The target is limonene-1,2-epoxide hydrolase, a bacterial enzyme.

Target sequence: MDADQIIRTFCEHWNRSDVDAIVDSFTDDALYHNIPMEPCQGKDAIRAFIGGMFGGMAKSVHFEIKHQVVNRLVVMNERIDTLVLQDREVRLPVCGIFELTEGGKISAWRDYFDLAQFTGQ

Starting minibinder sequence: MKKTKKEKKREKQLKDLKKSLKKLKKFAKEFLDEMIKKGKDKKEIKKVRKAFSPLFFPFYIMIARLQ

A model of the two together, with the target as the first chain:
């Protein structure tokens, strides 16, 4: 298993706005947590969040990986996430932590960022 | 009385944010209605409702800042 490539491919699913591919990358009971806010527990919750992101909040999302490191089944990256909203573009520095199963699915994903930078404070 | 360039930009941003929030509300309602139609249990529906909160919360902050 190539954990580095799995997460780079996952980020490309976001870059293509491919909601199904994004959701299919998770385990059924996965936890997706944007740390400043409430977590999403399970695939239905994750699909609701991802679908709502592309269906209402953002025209597009782009993940630019600046650095990525791997320790077995844990992947950490530093990214610049660009969200194209209806009213403006947001460039958000993010540090993400991904926990993978042996089968290469994401069981946990935590994104650390400054919420004020996202809301335009 | 003419609006400034800055005020016109702010009004457009507010209009665009409110339009996006309306789209998000519609998406969330349809998603939850589909889960109910499919007979999903209350525990799963509650998890999904919570998952929409982090999408709504930033909108309310952004709109409040422009008003």
């Amino acid at each position: 298993m190539d954990a580095d490539q799995i997460i780079r491919t996952f980020c490309e699913h976001w870059n293509r706005s491919d909601v199904d591919a994004i959701v299919d990358s998770f385990t059924d009971d996965a936890l997706y947590h944007n740390i400043p806010m409430e977590p999403c527990q399970g695939k239905d919750a994750i699909r609701a969040f991802i679908g709502g992101m592309f269906g209402g909040m953002a025209k597009s999302v782009h993940f630019e990986i600046k650095h990525q490191v791997v320790n077995r089944l844990v992947v950490m990256n530093e990214r610049i996430d660009t969200l194209v909203l209806q009213d403006r573009e947001v460039r958000l520095p993010v540090c993400g932590i991904f926990e993978l199963t042996e089968g290469g699915k994401i069981s946990a994903w935590r994104d650390y960022f400054d919420l004020a930078q996202f809301t335009g404070q | 009385m003419k609006k400034t360039k800055k005020e016109k930009k702010r009004e457009k941003q507010l209009k665009d944010l409110k339009k996006s929030l309306k789209k998000l509300k519609k998406f969330a309602k349809e998603f939850l209605d589909e889960m109910i139609k499919k007979g999903k249990d209350k525990k799963e529906i509650k998890k999904v409702r919570k998952a929409f909160s982090p999408l709504f919360f930033p909108f309310y902050i952004m709109i409040a800042r422009l008003q």

All structures and binding effects described here were computed, and none was measured at the bench.

Trial 1 changed Leu17 to Lys in the starting design, which served as the template, and was predicted to be strongly deleterious. Leu17, in the binder's first helix, had rested against target Asp87. Lysine might have paired with that acid, but the model could no longer place the binder reliably, suggesting that nonpolar bulk mattered more here.

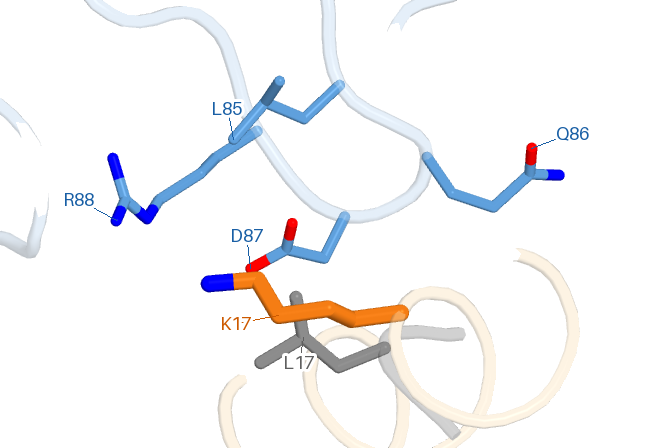
Leu17 to Lys, overlaid on the template's pose near target Gln86 and Asp87, with the old side chain gray, the new one orange and target residues blue. These views use one predicted model apiece and draw its polar contacts as dashes; the discussion ignores those that don't recur across predictions.

Trial 2, Phe27 to Asp, was also predicted to be highly deleterious. The first-helix ring had covered target Gly51 and Gly52, and the variant had no dependable pose. Glycines leave backbone exposed for a flat ring to lie on, and a short, charged side chain was probably a poor substitute.

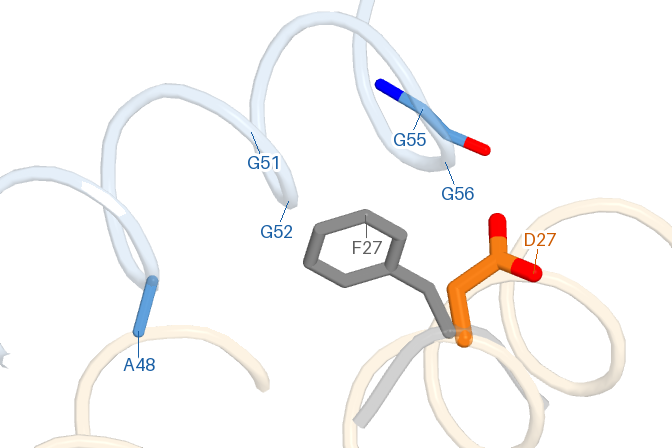
Phe27 to Asp, overlaid on the template's pose near target Gly51 and Gly52.

In trial 3, Ala51 to Glu had a severely deleterious predicted effect. This second-helix alanine had sat against target Cys40 and Ala45. No convincing complex emerged, perhaps because glutamate brought too much bulk and charge into a close fit.

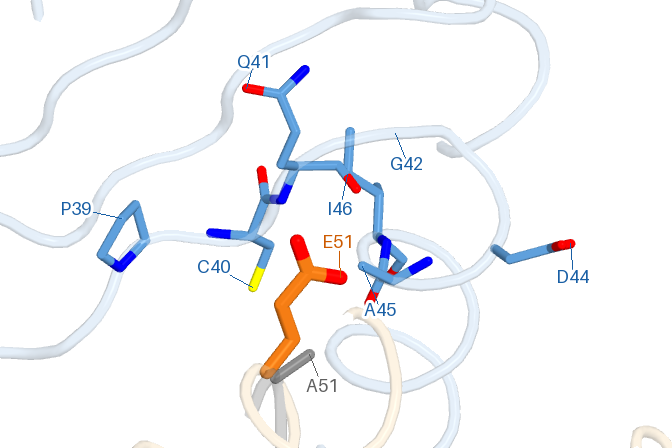
Ala51 to Glu, overlaid on the template's pose near target Cys40, Asp44 and Ala45.

Trial 4 combined Phe31 to Arg with Arg65 to Lys, a pair predicted to be strongly deleterious. Position 31 traded packing on target Arg47 and Ala48 for a salt bridge to target Asp44. Position 65 traded its hydrogen bond with target Gln121 for one to the Gly120 backbone. Contacts with target Met37, Cys40 and Leu115 also lapsed. The new polar bonds may not have repaid the lost packing, but neither replacement could be blamed alone.

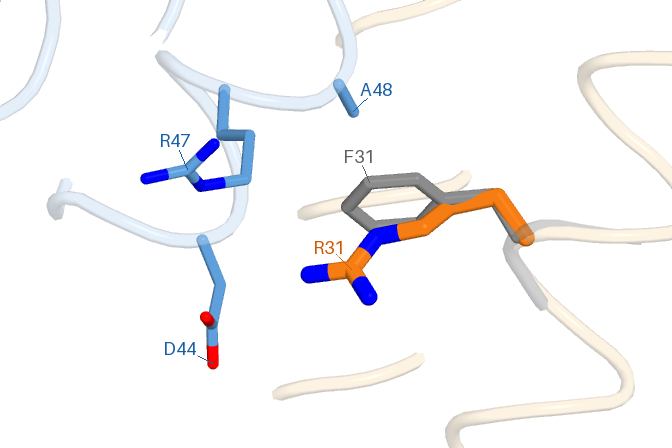
Phe31 to Arg beside target Asp44, Arg47 and Ala48.

Lys23 to His and Leu24 to Asn, made together in trial 5, were predicted to be very deleterious. In the first helix, Leu24 had leaned on target Gly52, while Lys23 only grazed target Gly55, Gly56 and Gln86. The variant's placement was uncertain, and either replacement could have been responsible.

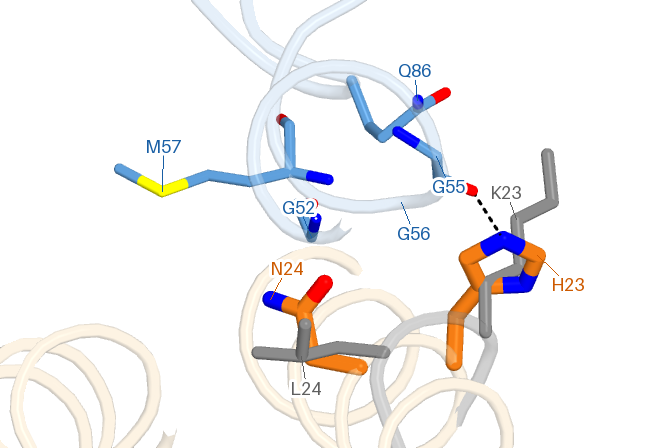
Lys23 to His and Leu24 to Asn near target Gly52, Gly55, Gly56 and Gln86.

Trial 6 changed Val48 to Thr, which was predicted to be deleterious. This second-helix position shifted its packing from target Asp44 to Ala45. Threonine resembles valine in shape, so the cost may have come from putting a hydroxyl where a methyl had fitted.

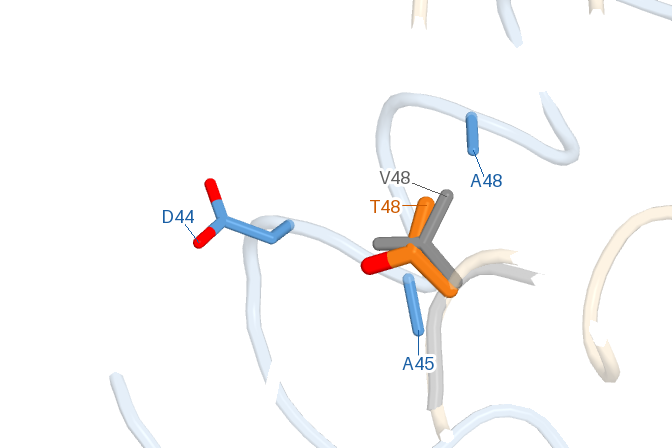
Val48 to Thr beside target Asp44, Ala45 and Ala48.

For trial 7, Leu55 to Met, the prediction was strongly deleterious. Methionine kept leucine's partners, target Phe49, Gly52, Met53 and Met57, but neighbors on the second helix lost their contacts with target Cys40, Phe49 and Leu115. This greasy patch seemed to need leucine's branched shape to seat the helix.

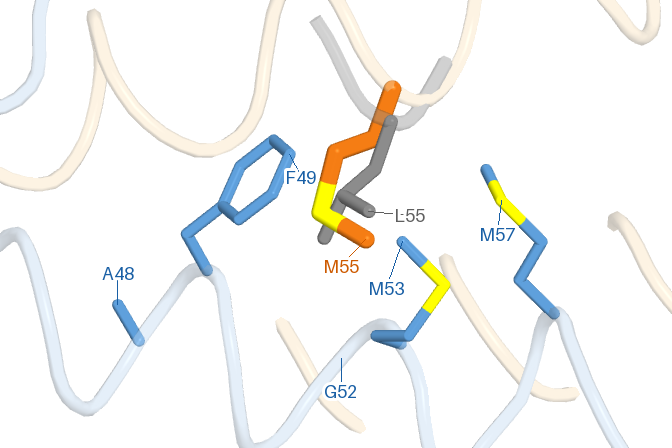
Leu55 to Met among target Phe49, Gly52, Met53 and Met57.

Trial 8, Ala51 to Gly, was predicted to be highly deleterious. Without the methyl group, the position hardly reached target Cys40 and Ala45, and glycine may also have loosened the helix. Together with the glutamate result, this suggested a space sized for alanine.

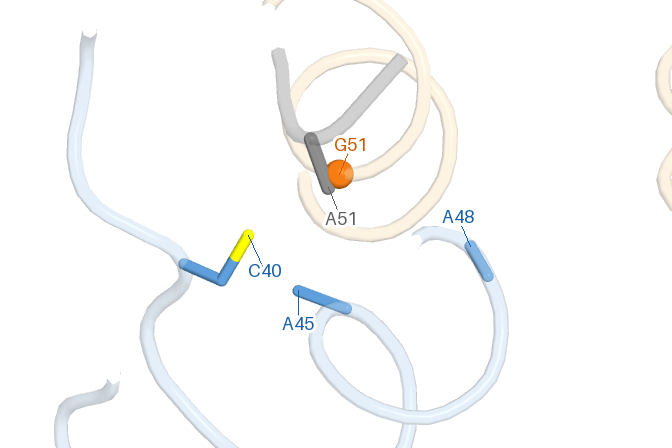
Ala51 to Gly near target Cys40, Ala45 and Ala48.

In trial 9, Glu44 to Asn was predicted to be beneficial. The binder's second-helix glutamate had lain close to the target's Asp44, like charge against like. Asparagine packed against that aspartate and hydrogen-bonded to it, apparently turning repulsion into attraction. This variant became the template.

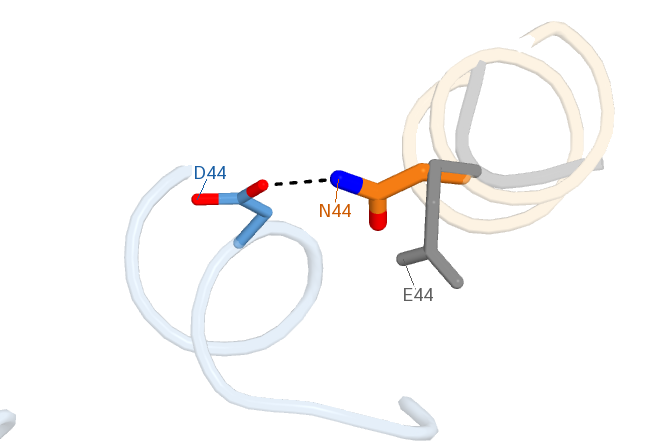
Binder Glu44 to Asn beside target Asp44.

Trial 10 changed Lys23 to Gln, with a strongly deleterious predicted result. Both side chains only brushed target Gly55 and Gly56, although the faint contact with target Gln86 vanished and binder Gln13 came away from target Asp87. These small shifts did not explain so large an effect.

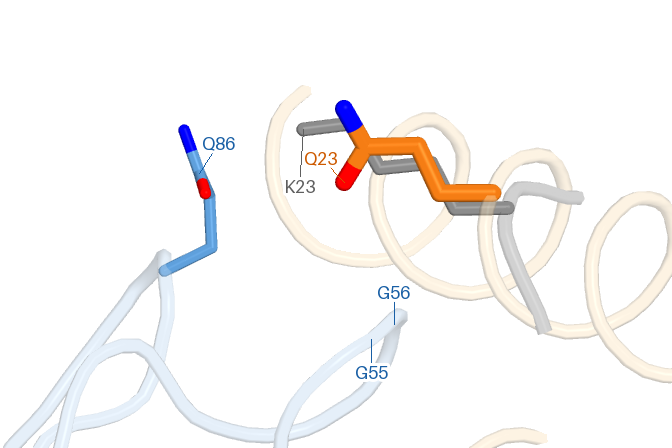
Lys23 to Gln near target Gly55, Gly56 and Gln86.

Pro54 to Gln, in trial 11, was predicted to be beneficial. Glutamine preserved proline's packing on target Met37 and Phe49, and also reached target Glu38, hydrogen-bonding to its backbone. That bond probably helped, as may the removal of a proline from the second helix. The replacement joined Asn44 in the template.

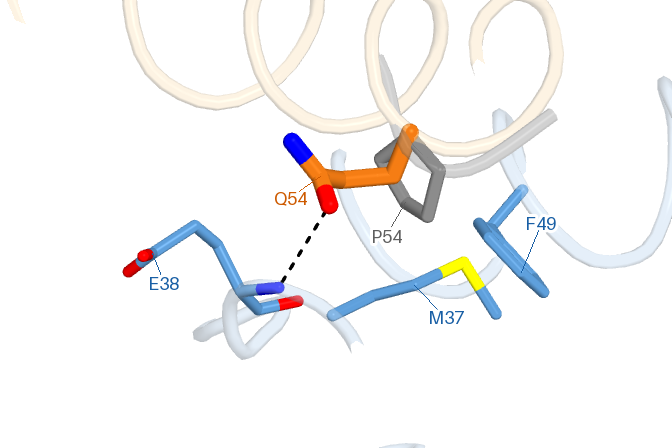
Pro54 to Gln beside target Met37, Glu38 and Phe49.

Trial 12, Val48 to Tyr, was predicted to be severely deleterious. Valine had by then been touching target Asp44 and Ala48. Tyrosine packed on target Asp44 and Ala45 and hydrogen-bonded to the aspartate, but binder Met35 and Asn44 both lost hold of it. The large ring seemed to displace better partners, and, as with threonine, a compact nonpolar side chain was preferred.

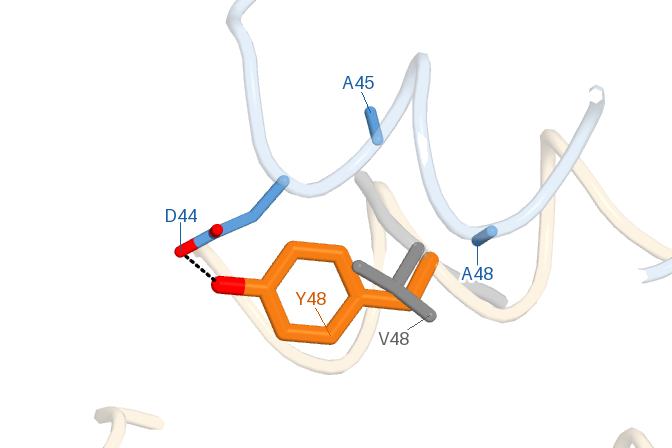
Val48 to Tyr beside target Asp44, Ala45 and Ala48.

The replacement in trial 13, Arg65 to Phe, was predicted to be deleterious. Near the end of the second helix, arginine had hydrogen-bonded to the backbone of target Gly120 in this template. Phenylalanine merely rested on target Gln121, and its inability to donate such a bond may have been the cost.

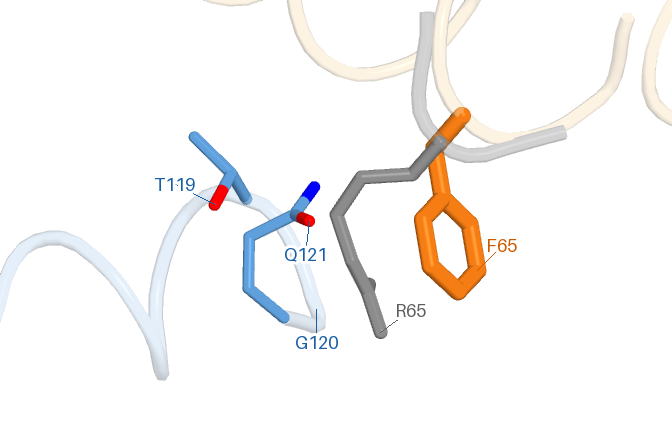
Arg65 to Phe near target Thr119, Gly120 and Gln121.

Trial 14 paired Gln13 to Arg with Pro58 to Leu, and the combination was predicted to be beneficial. Gln13 had scarcely touched the target, whereas arginine formed a salt bridge with target Asp87, despite the nearby positive charge of target Arg88. Pro58 had packed only on target Phe118, while leucine added target Met37 and Met57 and removed another helical proline. Binder Ser20 also gained a hydrogen bond to the target's Gly56 backbone. Either replacement could have driven the gain, and both entered the template.

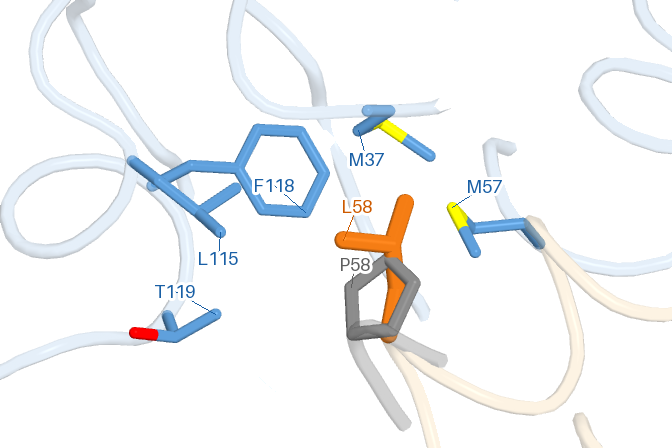
Pro58 to Leu among target Met37, Met57 and Phe118.

In trial 15, Phe27 to Tyr was predicted to be neutral, so the template kept phenylalanine. Both rings covered target Gly51, Gly52 and Gly55. Set beside the aspartate result, this suggested that the ring mattered and an added hydroxyl made little difference.

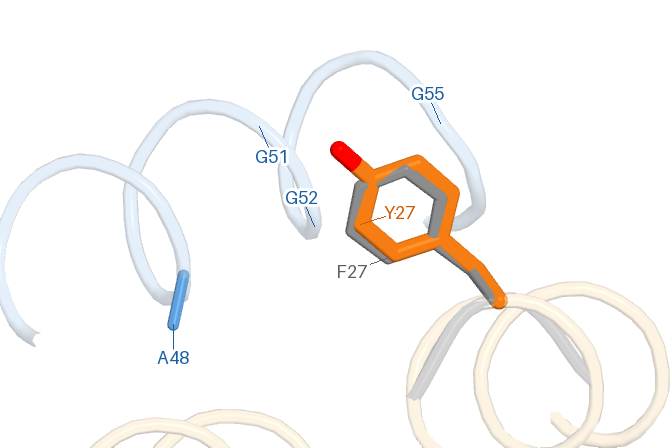
Phe27 to Tyr over target Gly51, Gly52 and Gly55.

Trial 16 made Phe31 to Leu and Phe59 to Leu, a pair predicted to be about neutral and not carried forward. Leu31 retained target Ala48 but lost Arg47, and Leu59 stayed on target Met57. Smaller hydrophobic side chains appeared adequate, at least in combination.

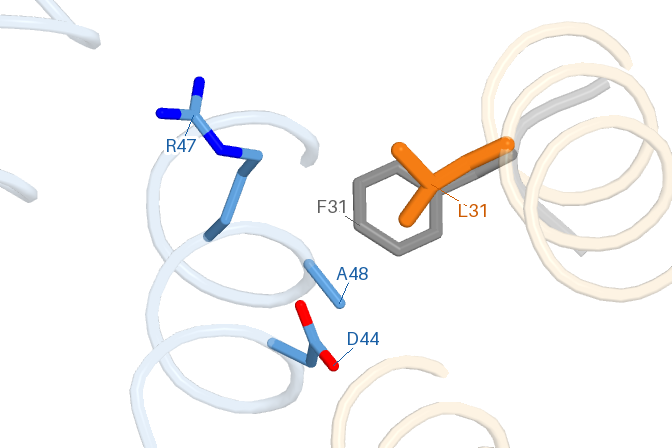
Phe31 to Leu near target Asp44, Arg47 and Ala48.

Trial 17, Leu17 to Ile, was likewise neutral in the prediction, leaving the template unchanged. Isoleucine packed on target Asp87 as leucine had. Given the lysine result, nonpolar character seemed more important here than exact branching.

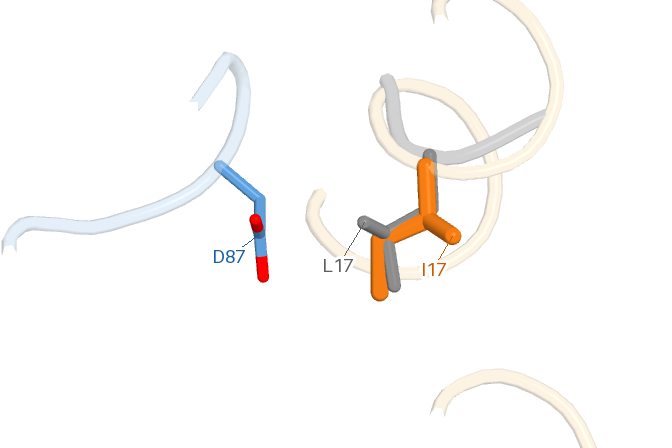
Leu17 to Ile beside target Asp87.

The best design was therefore that of trial 14, carrying Gln13 to Arg, Glu44 to Asn, Pro54 to Gln and Pro58 to Leu. It had a confidently modelled interface and was predicted to bind far better than the starting design.

Final sequence: MKKTKKEKKREKRLKDLKKSLKKLKKFAKEFLDEMIKKGKDKKNIKKVRKAFSQLFFLFYIMIARLQ

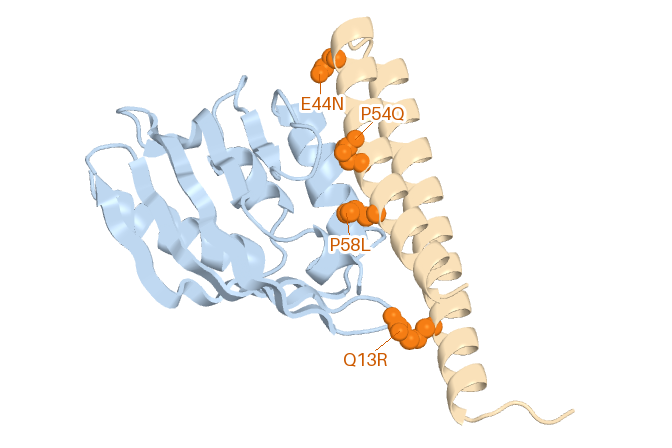
The final complex, with the target pale blue, the binder pale orange and side chains that differ from the start as orange spheres.

Overall, the predictions favored a closely fitted nonpolar core. On the binder's second helix, that meant valine at 48, alanine at 51 against target Ala45, and leucine at 55 against target Phe49 and Met57. Leucine at 58, introduced alongside Arg13, extended this core to target Met37 and Phe118. On the first helix, the predictions favored an aromatic ring at 27 over the target's glycines and a branched hydrophobic residue at 17, while the nonpolar positions 31 and 59 jointly tolerated leucine.

Around that core, they favored polar side chains with nearby partners: Asn44 with target Asp44, Gln54 with the target's Glu38 backbone, Arg13 with target Asp87, and Arg65 by the end of the target chain. Lys23 was also preferred, for unclear reasons. They disfavored an acid facing target Asp44, charge at binder positions 17, 27 or 51, reshaping the side chain at 51 or 55, and new polar bonds gained at the expense of existing packing.